Sequence edits in a minibinder against a Streptomyces anti-anti-sigma regulatory factor

Target sequence: MTAEPQSAQPGMVITAVDARHAEVTLTGHLSTRVLCDLEEWFDDLRLQRADHWVVDMRGVTRIELACAYALLRAVTAHSGTASICGGRRPVLRTLRRVGLDKAAVIVE

Starting binder sequence: MSEKLKEALELARKIAEKVEDDKVRKLAERAIKSGEPGDLIMIAARVMVEHKDVGKSEDFKEFLKVLLEVVKDNSEAYKEIKEVLEKVQ

Here is the predicted structure of the unmutated complex.
């Protein structure tokens, strides 16, 4: 009955953490319905304590403009640095449109 | 701060007073402090989804019209706000 899902649930999973570094994976269609959840996901203390975030977006199928601004806000509120990796071209274009490339390193 | 951005911020404050939604209120407060149009876009998106009654109001329609002018040089934002405005007219 799930013959052609484009993505599973929109979400975030923290995949690695040490004293300085946090790796998180974002998944799904990041739509307005998860806008406030997205901001709350980045309030996790493990992320707030890390000096650097690696945000893996390989699993993000689509990101709506409001969610791209919410991600930008989370990155700019963080006292450390962030890298965005694995994003699909349309997703990365939206992130650059909101200016995330000025606040984080966007890598392949 | 541009005159259109100031006008949009005042309208966002009025919208925030109409909704019983702490997250909209916080977004409006952040928008006023930051001056960033992105917070206004987030308000518009949330009102359309979570507060459809306010999304039909004349104040919200005016807010979207002013916000279109604020974001006119950002084609992605302009298109998205214009689509929202068409849904509420």
């Amino acid at each position: 009955m799930t013959a052609e899902p484009q993505s599973a649930q929109p979400g975030m999973v923290i995949t690695a953490v040490d004293a300085r570094h946090a790796e998180v994976t974002l998944t799904g269609h990041l739509s307005t319905r998860v806008l406030c959840d997205l901001e709350e996901w980045f309030d996790d203390l493990r992320l707030q304590r890390a000096d650097h975030w690696v945000v893996d977006m390989r699993g993000v199928t689509r990101i709506e403009l409001a969610c791209a601004y919410a991600l930008l806000r989370a990155v700019t509120a963080h006292s450390g640095t962030a890298s965005i990796c694995g994003g699909r071209r349309p997703v990365l274009r939206t992130l650059r449109r909101v200016g995330l490339d000025k606040a984080a390193v966007i890598v392949e | 701060m541009s005159e259109k951005l100031k006008e949009a911020l005042e309208l966002a404050r009025k919208i925030a007073e109409k909704v019983e939604d702490d997250k909209v209120r916080k977004l409006a407060e952040r928008a006023i402090k930051s001056g960033e149009p992105g917070d206004l876009i987030m308000i518009a998106a949330r009102v359309m989804v979570e507060h459809k009654d306010v999304g039909k109001s004349e104040d919200f329609k005016e807010f979207l019209k002013v916000l279109l002018e604020v974001v006119k040089d950002n084609s992605e934002a302009y298109k998205e706000i214009k689509e929202v405005l068409e849904k509420v007219q």

The site on the target, a Streptomyces anti-anti-sigma regulatory factor, is mostly helical. It combines uncharged residues (Thr32, Leu35, Cys36, Leu65, Ala66, Tyr69, Ala70) with acidic ones (Glu39, Glu40, Asp43, Glu64) and basic ones (Arg33, Arg73, Arg97). In the 89-residue starting binder, helix 3 lays Ile41 and Met42 against target Tyr69, Ala45 and Val49 against target Thr32, and Arg46 against target Cys36. Binder Lys23 and Asp39 form salt bridges with target Glu40 and Arg73, respectively. All structures and binding outcomes here are computed, not measured.

1. Model output for K23R shows essentially unaltered binding to the target. In binder helix 2, Lys23 pairs with target Glu40, whereas Arg23 rests against target Cys36. The edit keeps the positive charge and exchanges a salt bridge for a packing contact, apparently of similar value. The starting design is retained.

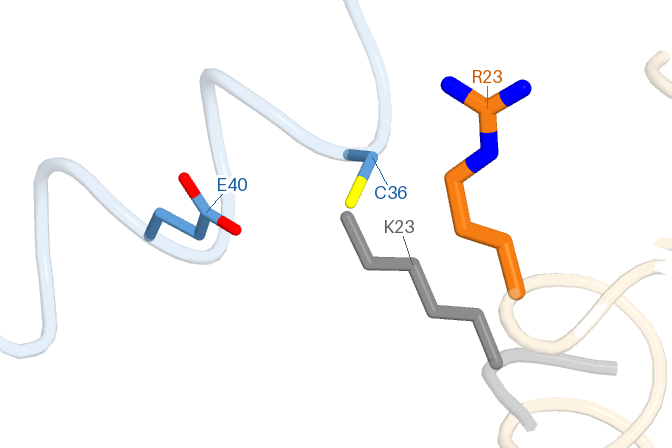
K23R near target Cys36 and Glu40, with the old side chain in gray, the new one in orange and target residues in blue. Dashes in these pictures mark polar contacts in a single prediction; the text counts only contacts that most of the models share.

2. With K23R/N74D, the binder is predicted to bind more tightly. Arg23 now lies against target Glu39 and pairs with Asp43 in place of Glu40. In a binder loop, Asn74 only grazes target Tyr69 and Arg97, whereas Asp74 forms a salt bridge with Arg97. Since K23R alone is neutral, the added carboxylate probably makes the difference, perhaps together with the repositioned arginine. Both edits are carried forward.

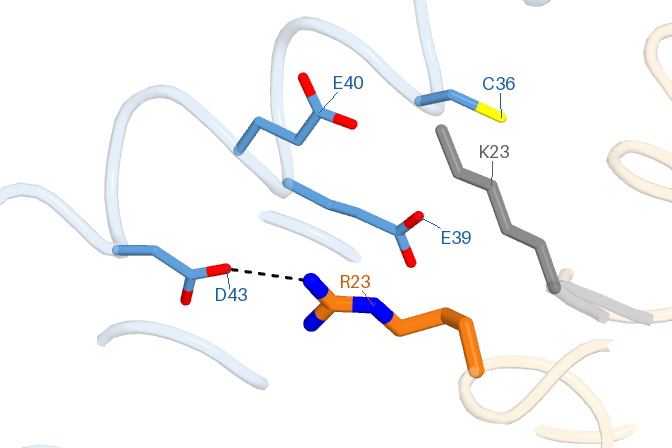
K23R with target Cys36, Glu39, Glu40 and Asp43.

3. The binder with A77I is expected to bind less avidly than the best design so far. In helix 6, isoleucine turns a marginal contact with target Leu65 into packing, and binder Val49 reaches target Arg33. However, binder Arg23 loses its salt bridge to target Asp43, suggesting that the added bulk shifts the binder on the site. Ala77 is retained.

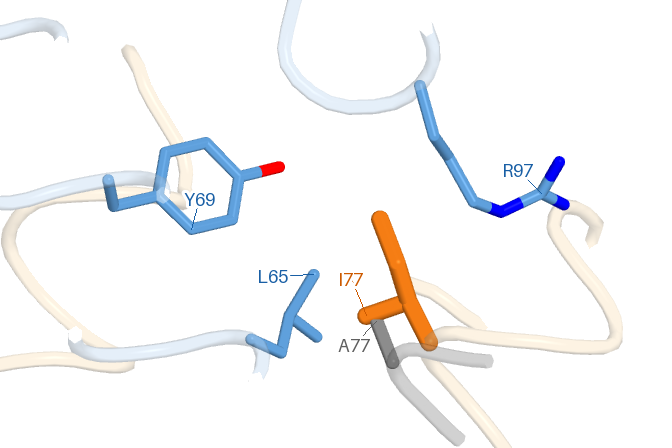
A77I with target Leu65, Tyr69 and Arg97.

4. Computationally, the binder carrying E50K binds far more favorably than the best design so far. Both side chains at this helix 3 position lie against target Cys36, so direct contacts do not explain the gain. Reversing the charge may relieve repulsion from the acidic surface around target Glu40. The edit is kept.

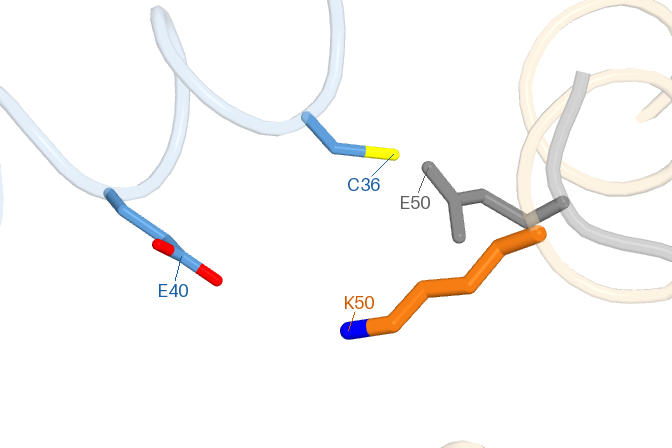
E50K with target Cys36 and Glu40.

5. When it comes to S34T/G55A, predicted binding gets better. Neither position, in binder helices 2 and 4, contacts the target consistently before or after, and binder Val49 loses contact with target Cys36. The contacts leave the gain unexplained. Alanine favors helices more than glycine does, but the contributions of the two edits are not separated. Both are kept.

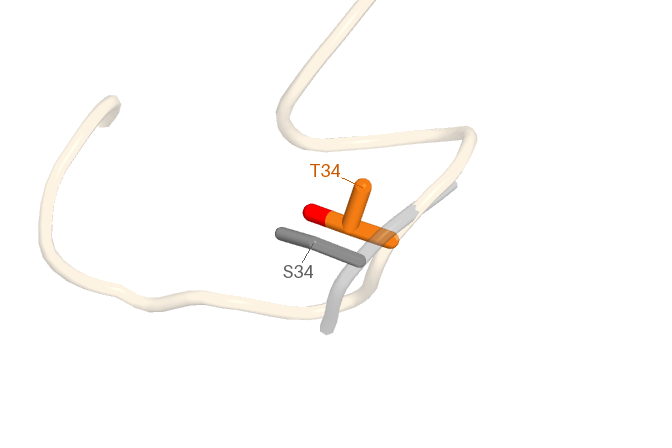
S34T, with no target residue close enough to be drawn.

6. Model output for K18M indicates little change in binding. Neither lysine nor methionine at this helix 1 position makes a lasting contact with the target, which probably explains the tolerance. The edit is not carried forward.

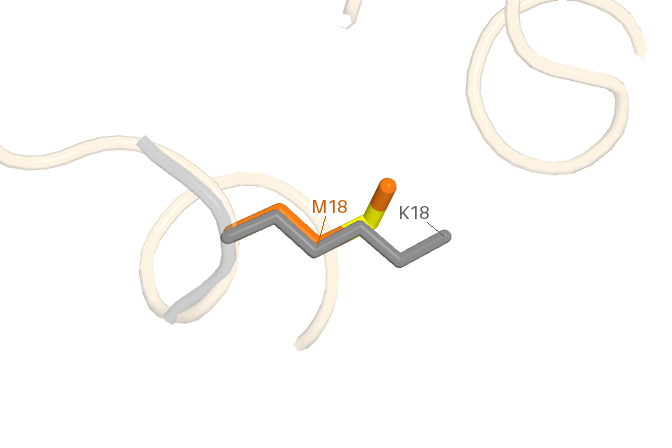
K18M, with no target residue near enough to show.

7. With G38I/V49Y, the modelled binder binds much less tightly. In helix 3, Ile38 presses on target Tyr69, which glycine only brushes, and Tyr49 extends valine's contact with target Thr32 to Arg33. Binder Lys50 gains a salt bridge to target Glu40, but binder Glu83 approaches the like-charged target Glu64, and binder Ile41 and Met42 lose contact with target Ala66 and Arg73, respectively. Either larger side chain could be unseating the helix. Neither edit is kept.

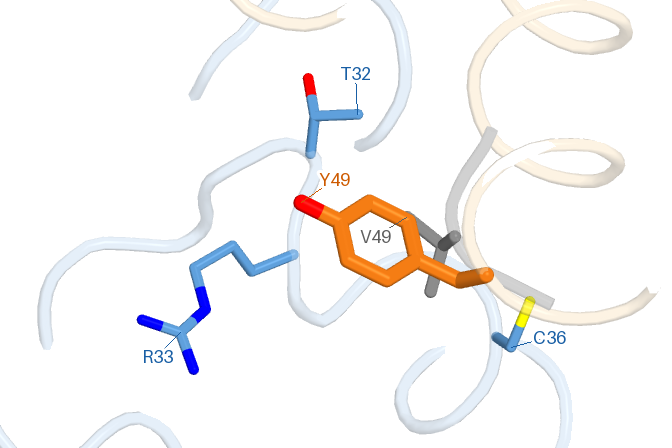
V49Y with target Thr32, Arg33 and Cys36.

8. The binder with R23V/A45V is predicted to bind far less avidly than the best design so far. Val23 loses the salt bridge to target Asp43 and scarcely reaches Glu39. In helix 3, Val45 packs against target Thr32, Leu35 and Ala66, which alanine only skims. Meanwhile, binder Arg30 and Asp39 lose their packing and salt bridge with target Arg73, and binder Arg46 leaves target Cys36. Lost charge pairing, crowding or both may be responsible. Both edits are discarded.

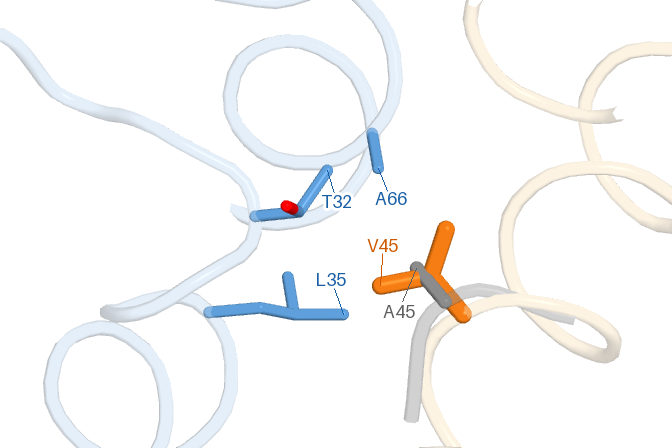
A45V with target Thr32, Leu35 and Ala66.

9. Computationally, the binder carrying K50M binds less favorably than the best design so far. Methionine preserves the contact with target Cys36, and binder Glu76 gains one with target Arg97. Lysine thus outperforms both an acidic and a neutral residue at position 50, suggesting that its positive charge suits the nearby acidic surface. Lys50 stays.

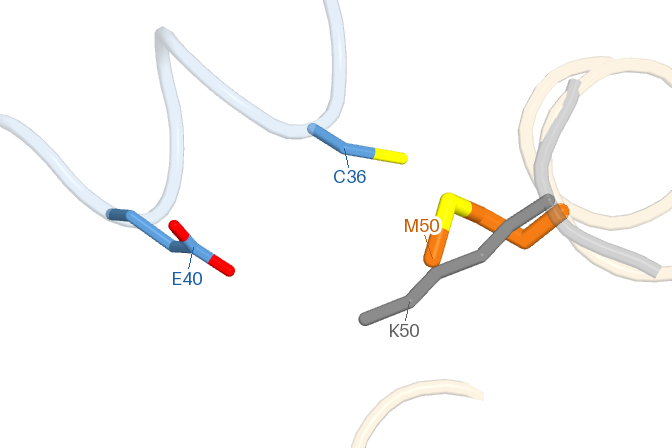
K50M with target Cys36 and Glu40.

10. For P37T, predicted binding improves. Neither residue, at the start of binder helix 3, has a stable target contact, although binder Glu76 gains packing against target Arg97. That contact also appears with the unfavorable K50M, so it is an insufficient explanation. Replacing the rigid proline may let the helix settle differently. The edit is carried forward.

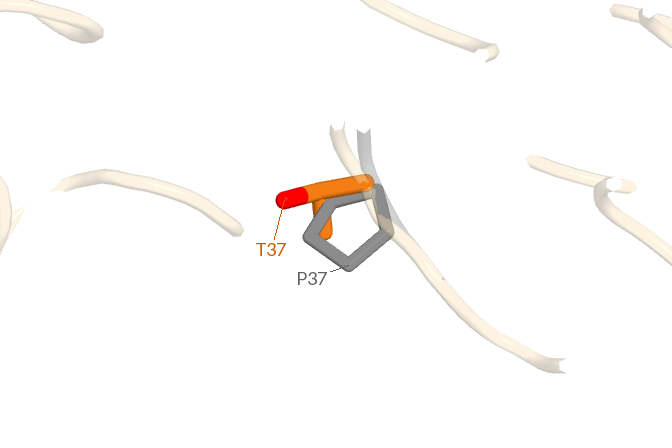
P37T, with no target residue close enough to be drawn.

11. Model output for R30W shows impaired binding. In helix 2, tryptophan removes a positive charge beside target Arg73 and lies against both that residue and target Ala77. Binder Ile41 gains target Tyr69 but loses Ala66, binder Glu36 loses its salt bridge to target Arg73, and binder Glu80 stops packing against target Glu64. These losses may outweigh any relief of repulsion. Arg30 is retained.

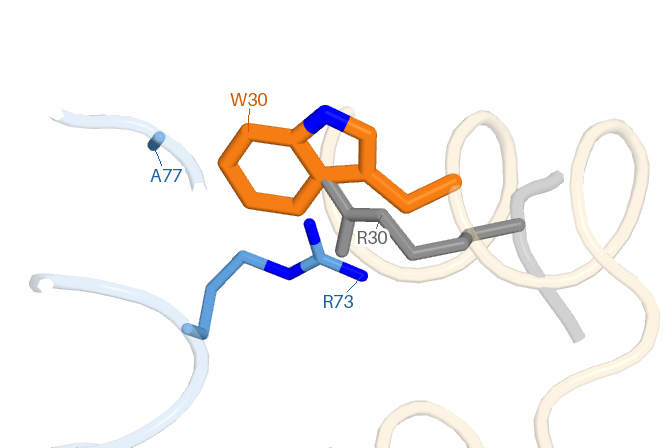
R30W with target Arg73 and Ala77.

12. With G38I alone, the binder is predicted to bind much less tightly. Ile38 again meets target Tyr69, and binder Ile41 again loses target Ala66. The salt bridge from binder Glu36 to target Arg73 also disappears. There seems to be too little room for isoleucine, which could by itself account for variant 7. Gly38 stays.

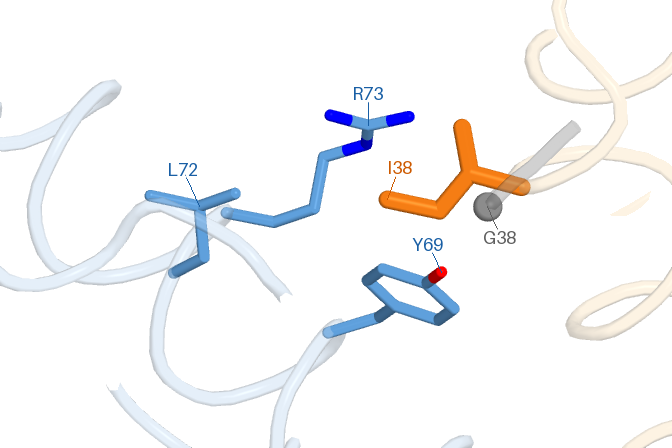
G38I with target Tyr69, Leu72 and Arg73.

13. The binder with R46V/E76D is expected to bind far less avidly than the best design so far. Binder Arg46 lies along target Cys36 and pairs with Glu39, whereas the short, neutral valine only grazes target Leu35. In helix 6, Asp76 preserves glutamate's packing and salt bridge with target Arg97. Binder Arg23 switches its salt bridge from target Asp43 to Glu39. The contacts point toward position 46, although the variant does not isolate it. Neither edit is kept.

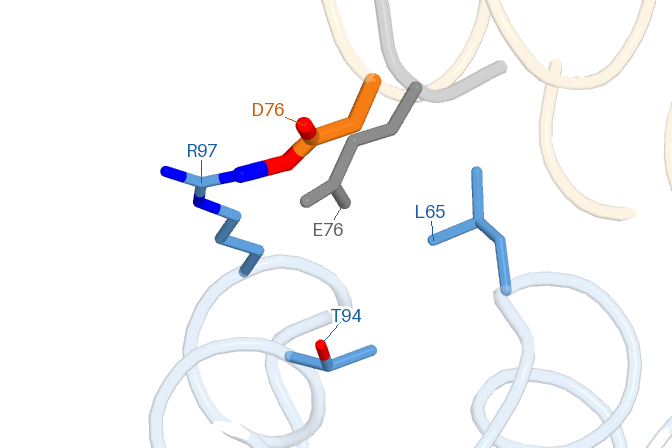
E76D with target Leu65, Thr94 and Arg97.

14. Computationally, the binder carrying R46I/E76Q binds far less favorably than the best design so far. Ile46 likewise gives up target Cys36 and Glu39. Gln76 leaves target Arg97 to contact Leu65 and hydrogen-bond with Thr94. Binder Arg23 again changes partners, while binder Glu36 and Glu80 lose their links to target Arg73 and the Ala66 backbone, respectively. Removal of Arg46 is shared with variant 13, but either edit could contribute. Both are discarded.

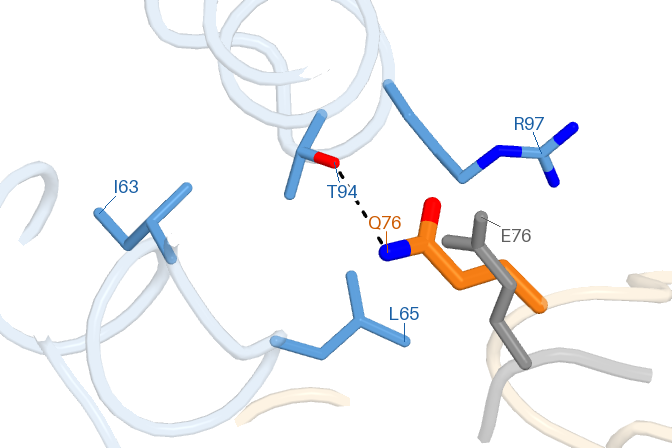
E76Q with target Ile63, Leu65, Thr94 and Arg97.

15. When it comes to V49E/E76L, predicted binding stays about where it was. Glu49 keeps the contact with target Thr32 and adds Arg33. Leu76 gives up the salt bridge to target Arg97 but lies against it and Leu65. New packing may offset the lost charge pair, or the two edits may cancel. Neither is carried forward.

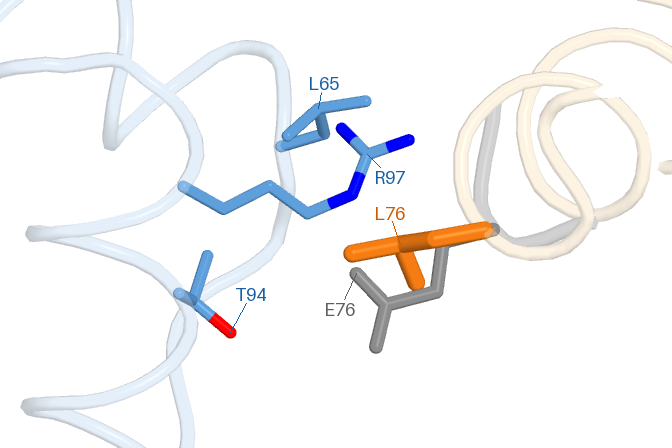
E76L with target Leu65, Thr94 and Arg97.

16. Model output for M42I/K87A shows improved binding. Ile42 keeps methionine's contacts with target Tyr69 and Ala70 but not Arg73, while position 87, in helix 6, has no persistent target contact with either side chain. The less flexible isoleucine may suit this nonpolar patch, but the contacts do not establish why the pair helps or which edit matters. Both are kept.

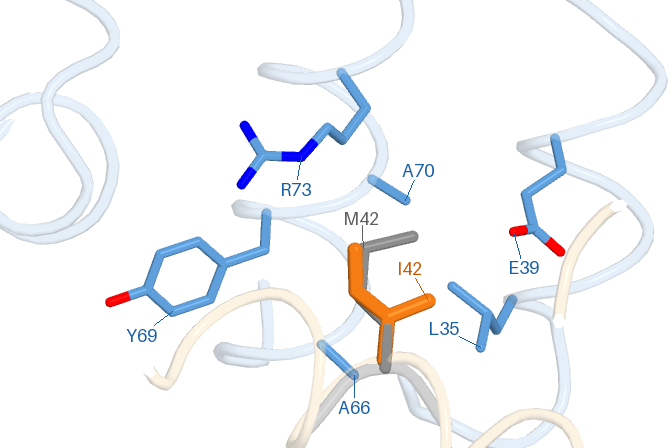
M42I with target Leu35, Glu39, Ala66, Tyr69, Ala70 and Arg73.

17. With R46L/A77G, the binder is predicted to bind much less tightly. The complex cannot be modelled reliably, so the new contacts are unknown. Leucine cannot reproduce the salt bridge from binder Arg46 to target Glu39, and glycine, replacing an alanine at the fringe of target Leu65 and Arg97, may destabilize helix 6. Neither edit is kept.

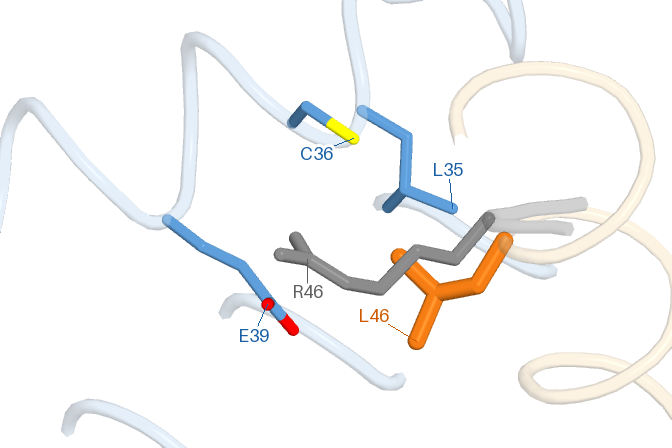
R46L with target Leu35, Cys36 and Glu39.

18. The binder with R23P/E80L is expected to bind far less avidly than the best design so far. Pro23 loses target Glu39 and Asp43 and may distort helix 2. In helix 6, Glu80 hydrogen-bonds to the backbone of target Leu65 and Ala66 despite the nearby Glu64. A leucine side chain cannot make these bonds and here hardly reaches the target. Either loss could be important, and both edits are discarded.

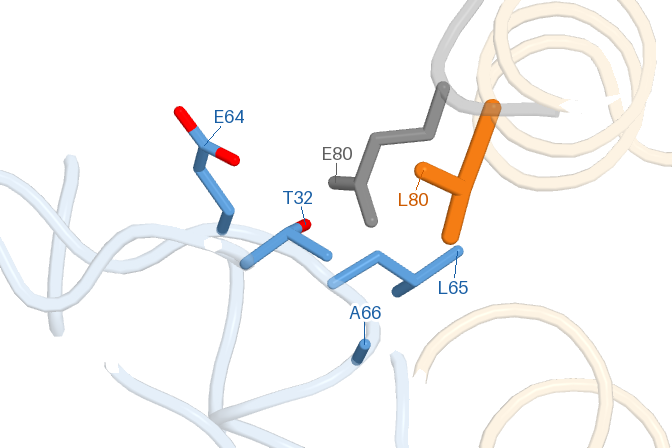
E80L with target Thr32, Glu64, Leu65 and Ala66.

19. Computationally, the binder carrying E76W binds comparably to the best design so far. Tryptophan spreads over target Leu65, Arg93, Thr94 and Arg97 but forfeits the salt bridge. Binder Glu80 exchanges its hydrogen bond to the target Leu65 backbone for one to Thr32, and binder Val49 loses target Cys36. The broader packing appears only to balance these changes. Glu76 is retained.

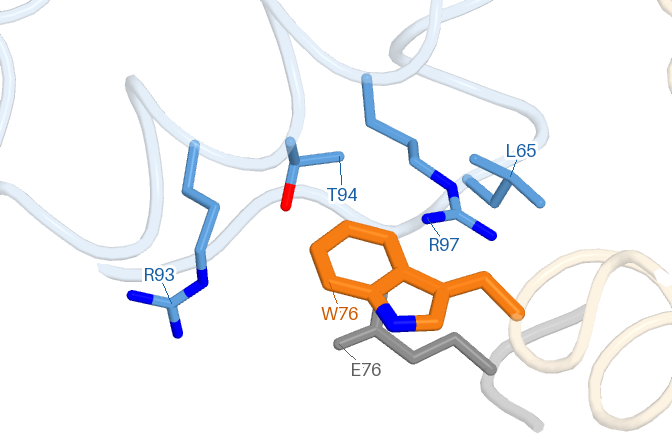
E76W with target Leu65, Arg93, Thr94 and Arg97.

The best design overall is variant 16, which carries K23R/S34T/P37T/M42I/E50K/G55A/N74D/K87A. It is predicted to bind far better than the starting design, and its interface is modelled with confidence.

Final binder sequence: MSEKLKEALELARKIAEKVEDDRVRKLAERAIKTGETGDLIIIAARVMVKHKDVAKSEDFKEFLKVLLEVVKDDSEAYKEIKEVLEAVQ

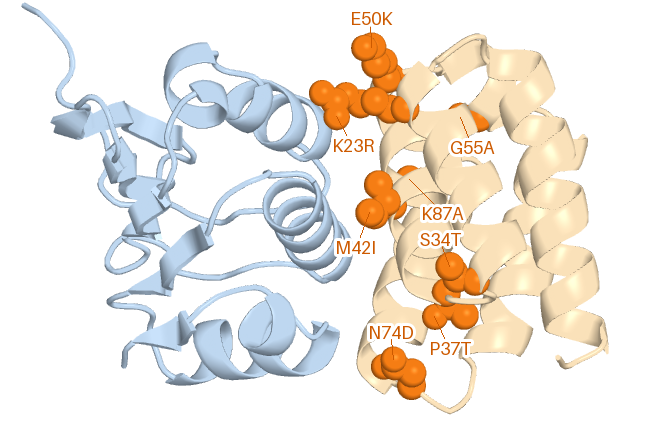
The final complex, with the target in pale blue, the binder in pale orange and side chains that differ from the start as orange spheres.

The predictions favor a binder whose helix 3 presents medium-sized nonpolar side chains: Ile41 and Ile42 on the target patch of Ala66, Tyr69 and Ala70, and Val49 on target Thr32 and Cys36. Complementary charges surround this core. Binder Arg23 and Arg46 pair with target Asp43 and Glu39, and lysine is preferred to glutamate or methionine at position 50. Binder Glu36 and Asp39 pair with target Arg73, binder Asp74 and Glu76 pair with target Arg97, and binder Glu80 accepts hydrogen bonds from the target backbone. Position 76 is permissive, since a large nonpolar residue there does about as well.

The predictions disfavor added bulk at binder Gly38 especially, and also isoleucine at 77 and tryptophan at 30, each of which gains local packing while contacts elsewhere are lost. Variants with nonpolar replacements for binder Arg23, Arg46 or Glu80, or with valine for Ala45, also fare much worse, although that evidence comes only from paired edits.